Student: The target is a DUF6673 domain-containing protein from Anaerostipes: MSQRDDIRIWKINGQEFEFDLADADVLESMLKTFEIMDEEQKKLQKAGATVAFVRDYCNTYYRMFDNLFGPGTGDKIFGGKHNIRVCEETADDFIAFANRQVEKVNQRRNAKNQKYYPGKNQKNKSKYYGNRR

The starting binder is a nanobody, numbered sequentially along its chain: QVQLQESGGGLVQAGGSLRLSCAASERNSSIKAMGWFRQAPGREREFLAQIGRYLLLTYYAESVKDRTTISRDNAKNTVYLEMNNLNADDTGIYFCAAGSSYDIDDPSDVDYWGQGTQVTVSS

In silico complex, binder last:
């Protein structure tokens, strides 16, 4: 069946990438990749911007896409450029694309009363164990 | 250590709506989900909703799912709870929660709690 808006195909800068969150390996890869990138960017948070910071920050996005889609992906998408705005906007576009798949999952779960029916043997929540800080 | 700061509580008329915010003090890659609980006087904390960190997978307690929305702004590291058609039973302290598990609907899976914000619904 022809699908004009295949939600599993991310299109960016003339490139197309398959990304299907129904695949457990894909889901795990995305979550791990973003955790790594968040840690890398946290380490780069410093007073003052330098040329080294700009390049290093952009490289976290190159690595993000290389981790998601394989070596060389960042080069294909960014063309060797290190522009913070472009990197951030591209990542935002990818996240929006991925979350369109998530939105359909959320809609399905919210609409299916019979799939989630806790009323017969509800989990006992009378015990509460506080978290430590 | 992550600190969670709730805001948006207060007095609301029955039939009205509330919007709560929870800002996390820093990004922490070990946090996988954030969500909301509430506690009425003399009762245990009740799970309301949670949302995933990178993928915005949502999950709601059955009792409130029809009138509740959780959302997240990753740029602000902030999670929001909207609840409509409030009634007196919604009165209580609302707590932001965060955990290193993608399922935090059990308090034992929550690693960080906010201080809570009071919501009072006039009858």
């Amino acid at each position: 069946m022809s699908q004009r808006d295949d939600i599993r195909i991310w299109k960016i800068n003339g490139q197309e990438f398959e990304f299907d969150l129904a695949d457990a390996d894909v889901l795990e890869s995305m979550l791990k990749t973003f955790e790594i990138m968040d840690e890398e960017q946290k380490k780069l948070q410093k007073a003052g911007a330098t040329v080294a910071f700009v390049r290093d920050y952009c490289n976290t996005y190159y690595r993000m896409f290389d981790n998601l889609f394989g070596p060389g992906t960042g080069d294909k998408i960014f063309g060797g450029k290190h522009n913070i705005r472009v990197c951030e906007e591209t990542a935002d576009d990818f996240i929006a694309f991925a979350n369109r798949q998530v939105e359909k999952v959320n809609q399905r779960r919210n609409a299916k009363n019979q799939k989630y029916y806790p009323g017969k043997n509800q989990k006992n929540k009378s015990k509460y164990y506080g978290n430590r800080r | 250590q992550v600190q969670l700061q709730e805001s948006g509580g207060g007095l609301v008329q029955a039939g009205g709506s509330l919007r709560l915010s929870c800002a996390a003090s820093e990004r922490n890659s070990s946090i996988k989900a954030m969500g909301w609980f509430r506690q009425a006087p003399g009762r245990e904390r009740e799970f309301l909703a949670q949302i995933g960190r990178y993928l915005l997978l949502t999950y709601y307690a059955e009792s409130v799912k029809d009138r509740t929305t959780i959302s997240r702004d990753n740029a602000k590291n902030t999670v929001y709870l909207e609840m409509n058609n409030l009634n007196a039973d919604d009165t209580g302290i609302y707590f932001c929660a965060a955990g290193s598990s993608y399922d935090i609907d059990d308090p034992s899976d929550v690693d960080y709690w906010g201080q809570g914000t009071q919501v009072t619904v006039s009858s």

Where do they meet?

Tutor: On the target's helices, where a hydrophobic patch including Leu31, Phe34 and Val102 is flanked by acidic Glu35, Asp38 and Glu39 and polar Asn99 and Asn106. The binder's CDR2 loop makes most of the contacts. All structures and binding outcomes here are predicted rather than measured.

Student: Binder Lys32, in CDR1, forms a salt bridge with target Glu35. What does Lys32Arg do?

Tutor: It scores above the start and becomes the running best. Arginine keeps the bridge, while a shifted pose packs binder Thr58 and Tyr60 against target Asn106 and Asn110, respectively. The gain may come from that repositioning.

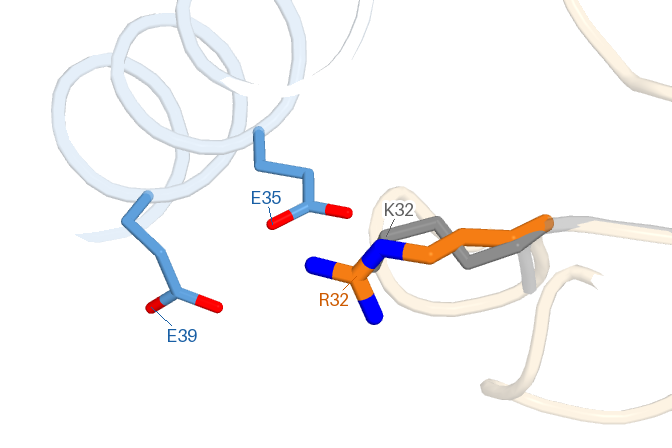
Lys32Arg near target Glu35 and Glu39, with the old binder laid onto the new pose, the old side chain gray, the new one orange and target residues blue. Dashes in these pictures mark polar contacts in a single prediction; the text goes by what most predictions agree on, which may be fewer bonds.

Student: What about Tyr54Asn in CDR2 with Tyr102Lys in CDR3? Tyr54 lies against target Phe34 and hydrogen-bonds to Asp38; Tyr102 does likewise with Leu31 and Glu35.

Tutor: Predicted binding is far weaker, and no reliable pose emerges. Removing both rings probably costs packing, though neither mutation can be blamed alone.

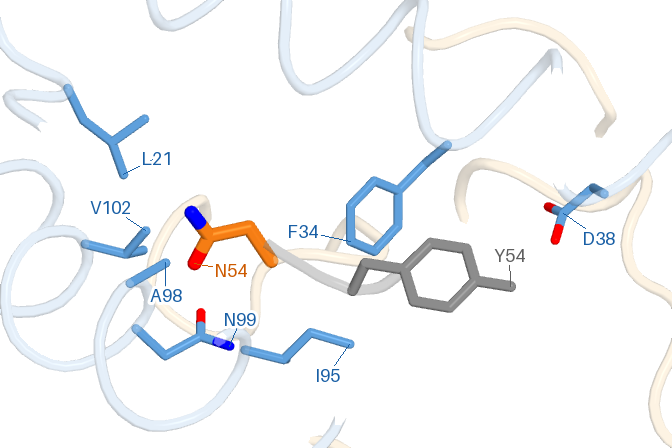
Tyr54Asn laid onto the earlier pose, near target Phe34, Asp38 and Asn99.

Student: Binder Thr58 hydrogen-bonds to target Asn106 and Asn110, with backbone bonds to Asn106 and Arg109. How does Thr58Asn fare?

Tutor: It scores far below the running best and cannot be placed with confidence. Asparagine is also polar, so threonine's particular shape and hydroxyl position may be what matters.

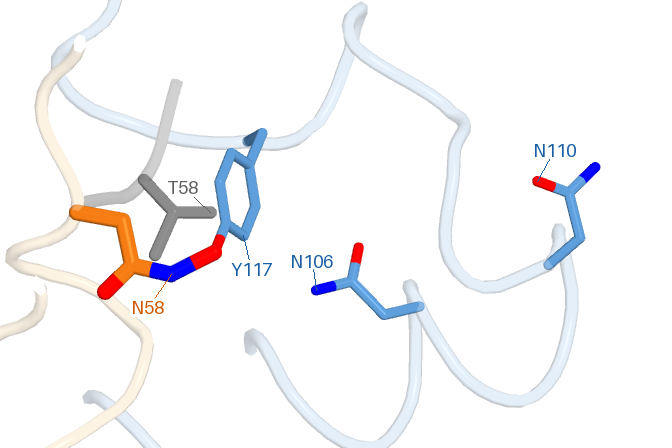
Thr58Asn with target Asn106, Asn110 and Tyr117.

Student: And Leu56Met? The leucine rests on target Asn99 and makes backbone hydrogen bonds to Asn99 and Asn106.

Tutor: Predicted binding is essentially unchanged, so leucine stays. Methionine loses the packing but keeps the backbone bonds, which seem more important here.

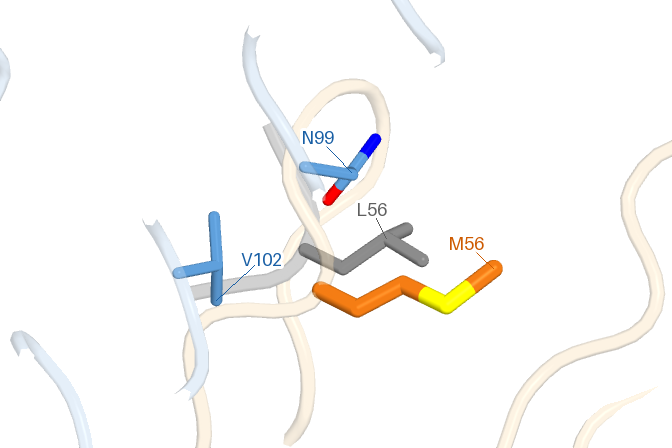
Leu56Met with target Asn99 and Val102.

Student: What happens with Arg32Val, where the arginine packs and pairs with target Glu35?

Tutor: Predicted binding is reduced. Valine finds no lasting contact, and binder Tyr54 loses its packing on target Asp38. A short, neutral side chain presumably cannot engage this acidic stretch.

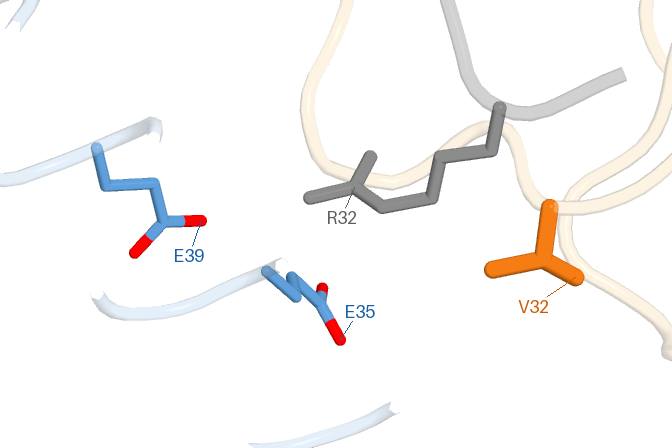
Arg32Val with target Glu35 and Glu39.

Student: Binder Tyr54 touches target Phe34, Asp38 and Asn99. What does Tyr54Arg give?

Tutor: This mutant is predicted to bind more tightly and becomes the running best. Arg54 keeps the backbone bond to target Asn99, lies along Phe34 and Ile95, and forms a salt bridge with Asp38. Binder Arg32 also gains a bridge to target Glu39. Arginine's hydrocarbon stem and charged tip likely suit this boundary between hydrophobic and acidic surfaces.

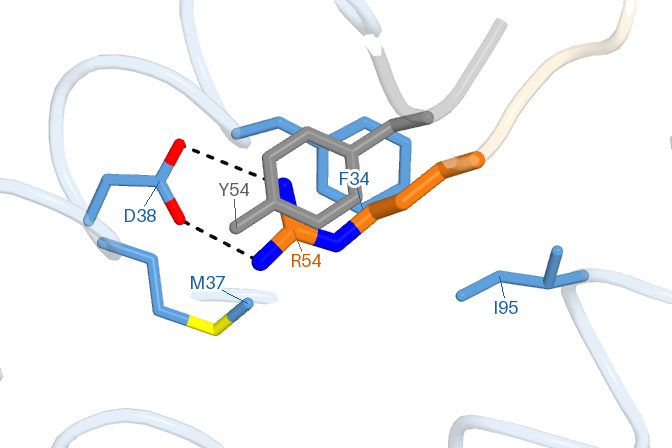
Tyr54Arg with target Phe34, Met37, Asp38 and Ile95.

Student: And Ser108Asp, at a CDR3 position with no stable target contact?

Tutor: It scores about level and is not kept. Aspartate finds no partner either, which probably explains the indifference.

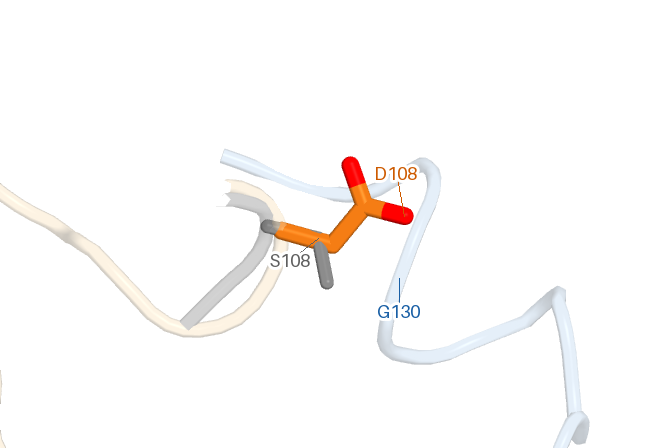
Ser108Asp with target Gly130.

Student: How about Arg32Pro with Leu55Gly? Arg32 now contacts target Glu35, Asp38 and Glu39, while Leu55 sits against Leu21, Met30 and Val102.

Tutor: The pair is computed to be highly unfavorable, leaving no trustworthy pose. Proline removes the charge and constrains the backbone, while glycine removes a hydrophobic side chain. Either or both could be responsible.

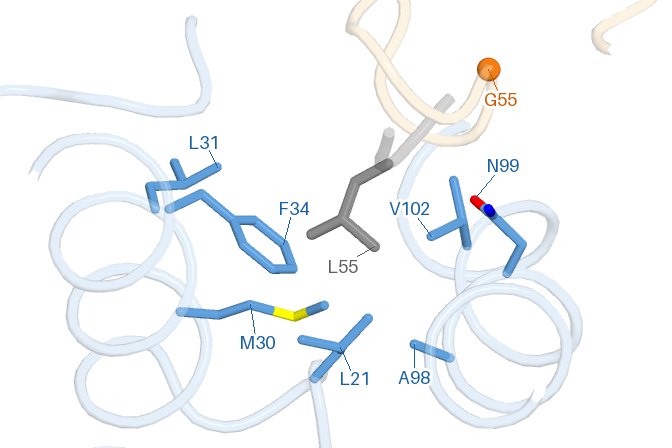
Leu55Gly laid onto the earlier pose, near target Leu21, Met30 and Val102.

Student: What of Leu56Ile with Ser101Trp? Leu56 bonds to target Asn99 and Asn106, while Ser101 only grazes Lys120.

Tutor: This mutant is predicted to bind more weakly. Ile56 preserves leucine's contacts, and Trp101 adds packing on target Lys120, Lys125 and Tyr128. The contacts do not explain the loss, but they show that touching more surface need not help.

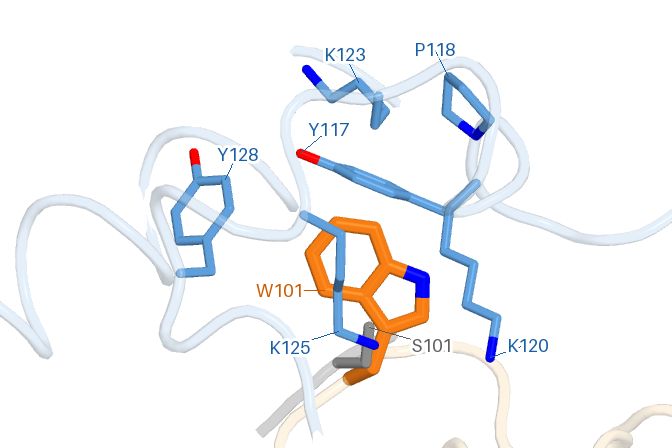
Ser101Trp with target residues including Lys120, Lys125 and Tyr128.

Student: Binder Asp109 has no consistent partner on the target. Does Asp109Leu change anything?

Tutor: Predicted binding is about the same, and aspartate stays. Leucine also makes no lasting contact, suggesting this position lies outside the interface.

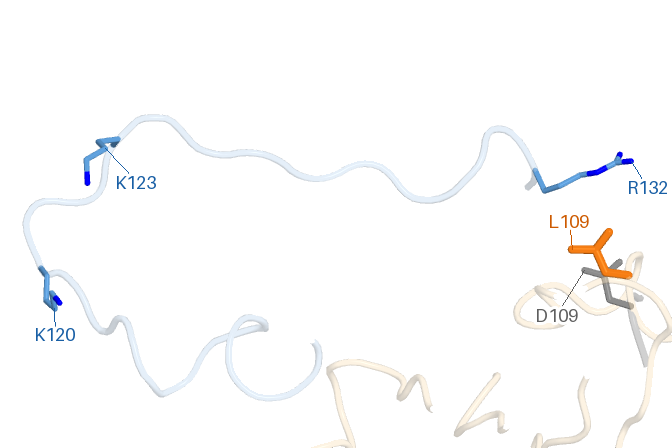
Asp109Leu with target Lys120, Lys123 and Arg132.

Student: What about Leu55Phe with Tyr102Arg? Leu55 meets target Leu21, Met30 and Val102; Tyr102 touches Leu31 and Tyr117 and hydrogen-bonds to the Leu31 backbone.

Tutor: Predicted binding is improved, and both mutations join the running best. Phe55 nestles among target Met30, Leu31, Phe34, Phe94, Ile95 and Ala98. Arg102 still touches target Leu31 and forms salt bridges with Glu28 and Glu35. As the pose shifts, binder Arg32 trades its bridges to target Asp38 and Glu39 for one to Glu35. Fuller hydrophobic packing and better charge pairing are both plausible causes, but their shares cannot be separated.

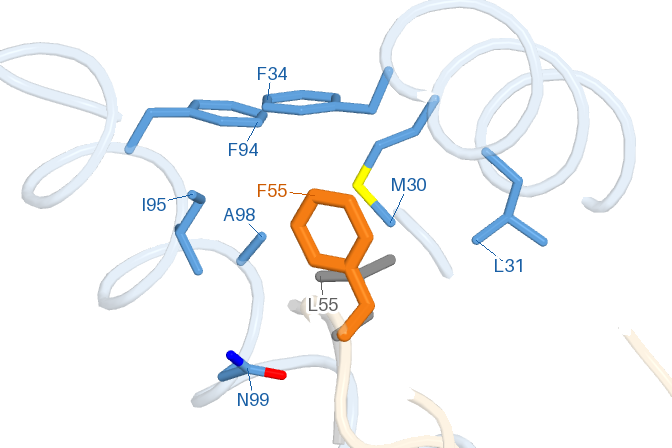
Leu55Phe with target residues including Met30, Phe34, Phe94 and Ile95.

Student: With binder Phe55 in that hydrophobic pocket, what does Phe55Trp do?

Tutor: Predicted binding is much weaker, with no dependable pose. The larger indole ring probably does not fit.

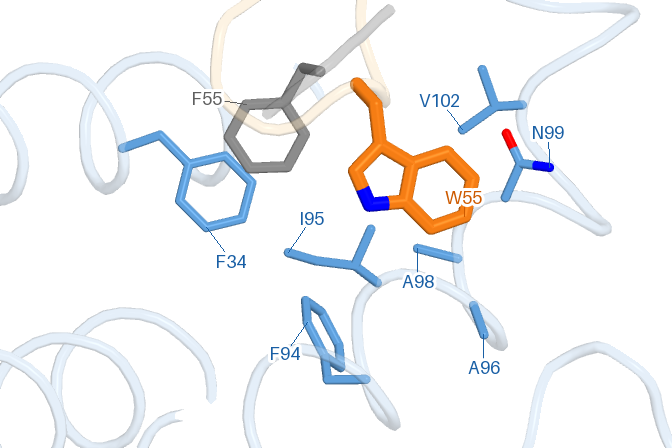
Phe55Trp with target residues including Phe34, Phe94, Ile95 and Ala98.

Student: Binder Asp105, in CDR3, makes no persistent contact with the target. What comes of Asp105Glu?

Tutor: It scores about level with the running best, so aspartate is retained. The longer glutamate only grazes target Lys120, probably too lightly for the opposite charges to matter.

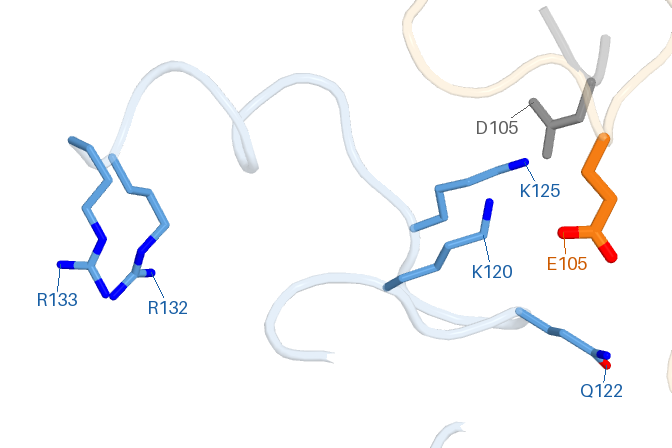
Asp105Glu with target residues including Lys120, Gln122 and Lys125.

Student: And Tyr59Arg with Arg102Ser? Tyr59 just brushes target Asn113, while Arg102 engages Glu28, Leu31 and Glu35.

Tutor: The mutant scores below the running best. Arg59 hardly reaches target Arg109, and Ser102 keeps only a glancing contact with Glu35. The lost salt bridges are the likeliest cause, although the mutations are not separated here.

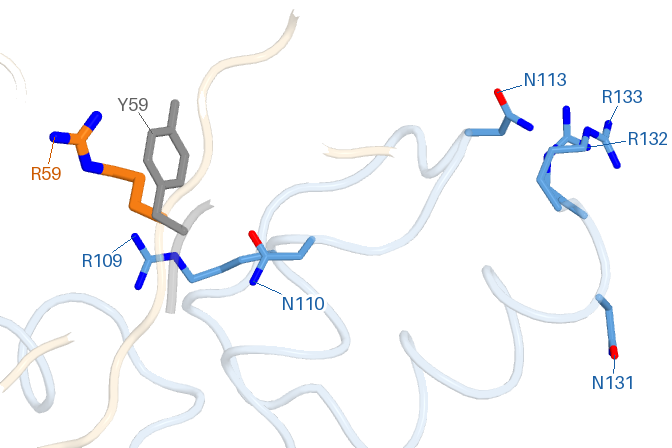
Tyr59Arg with target residues including Arg109, Asn110 and Asn113.

Student: How does Tyr59Trp fare, starting from that same light contact with target Asn113?

Tutor: Predicted binding is roughly unchanged, so tyrosine remains. Tryptophan only skims target Arg109, consistent with a peripheral position.

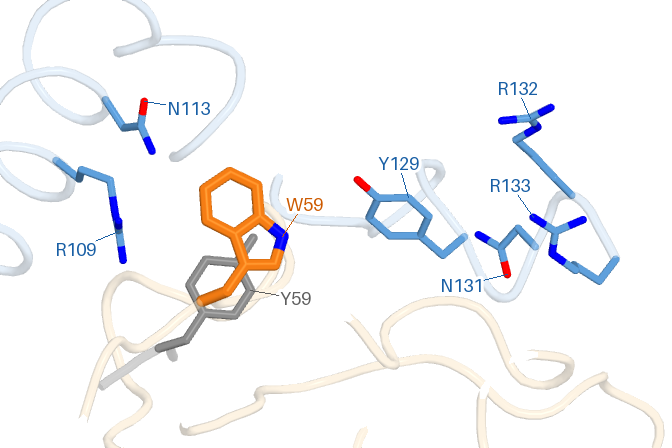
Tyr59Trp with target residues including Arg109 and Asn113.

Student: Binder Arg53 forms a salt bridge with target Asp38. What does Arg53Ser do?

Tutor: It scores about even with the running best and is not adopted. Serine has no stable contact, so the bridge appears dispensable, perhaps because binder Arg54 also pairs with target Asp38.

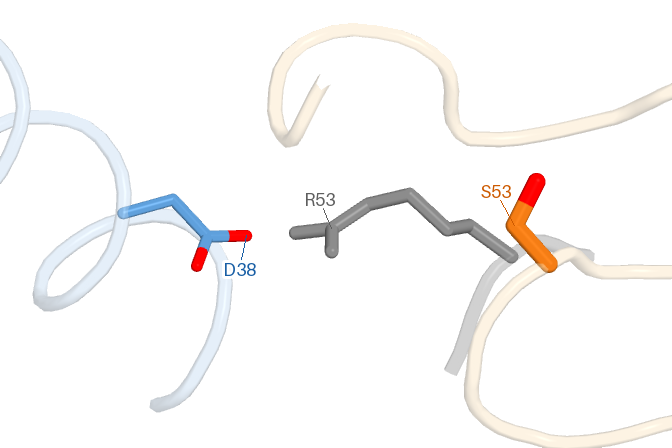
Arg53Ser with target Asp38.

Student: And Arg53Lys, at the same bridge to target Asp38?

Tutor: Predicted binding is again about unchanged, and arginine stays. Lysine keeps the charge but not the bridge, and the shifted pose loses contacts from binder Ser29, Ser30 and Lys65. Those too seem to contribute little.

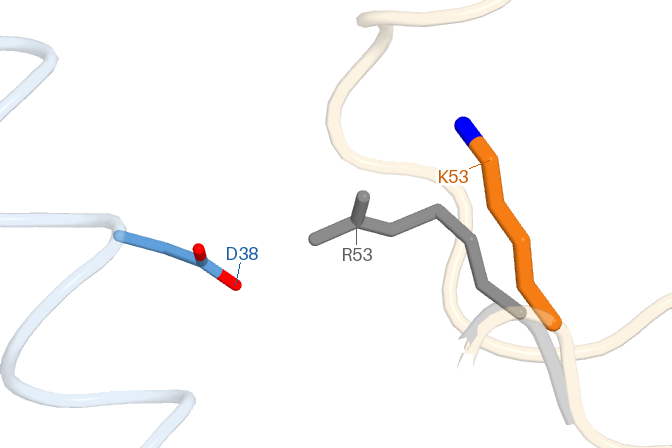
Arg53Lys with target Asp38.

Student: Which design is best overall?

Tutor: The one carrying Lys32Arg, Tyr54Arg, Leu55Phe and Tyr102Arg. It scores far above the start and has a confidently predicted interface. Its sequence is: QVQLQESGGGLVQAGGSLRLSCAASERNSSIRAMGWFRQAPGREREFLAQIGRRFLLTYYAESVKDRTTISRDNAKNTVYLEMNNLNADDTGIYFCAAGSSRDIDDPSDVDYWGQGTQVTVSS

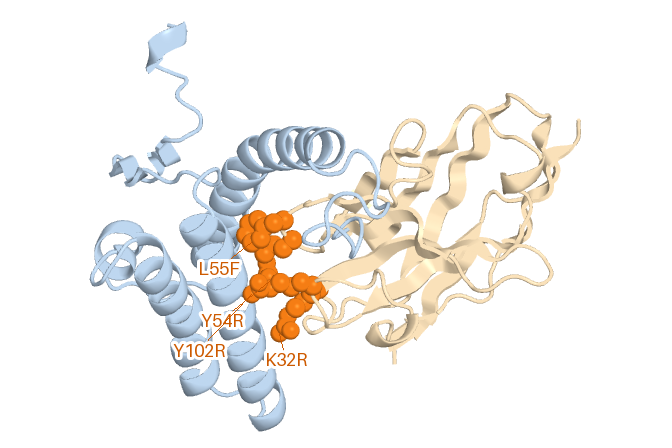
The whole final complex, with the target pale blue, the binder pale orange and side chains that differ from the start as orange spheres.

Student: So what does this target want from a binder?

Tutor: The predictions favor a closely fitted hydrophobic center bordered by long, positive side chains. On the binder, that means phenylalanine at 55 for the pocket, arginine at 54 to span target Phe34 and Asp38, and arginines at 32 and 102 facing the target's glutamates. Binder Leu56 and Thr58 hold the polar side through hydrogen bonds to target Asn99, Asn106 and Arg109.

The single mutations at binder positions 53, 59, 105, 108 and 109 make little computed difference. The predictions disfavor tryptophan at 55, asparagine at 58 and valine at 32. Shrinking the side chains at 54, 55 or 102 also looks risky, though that evidence comes only from paired mutations.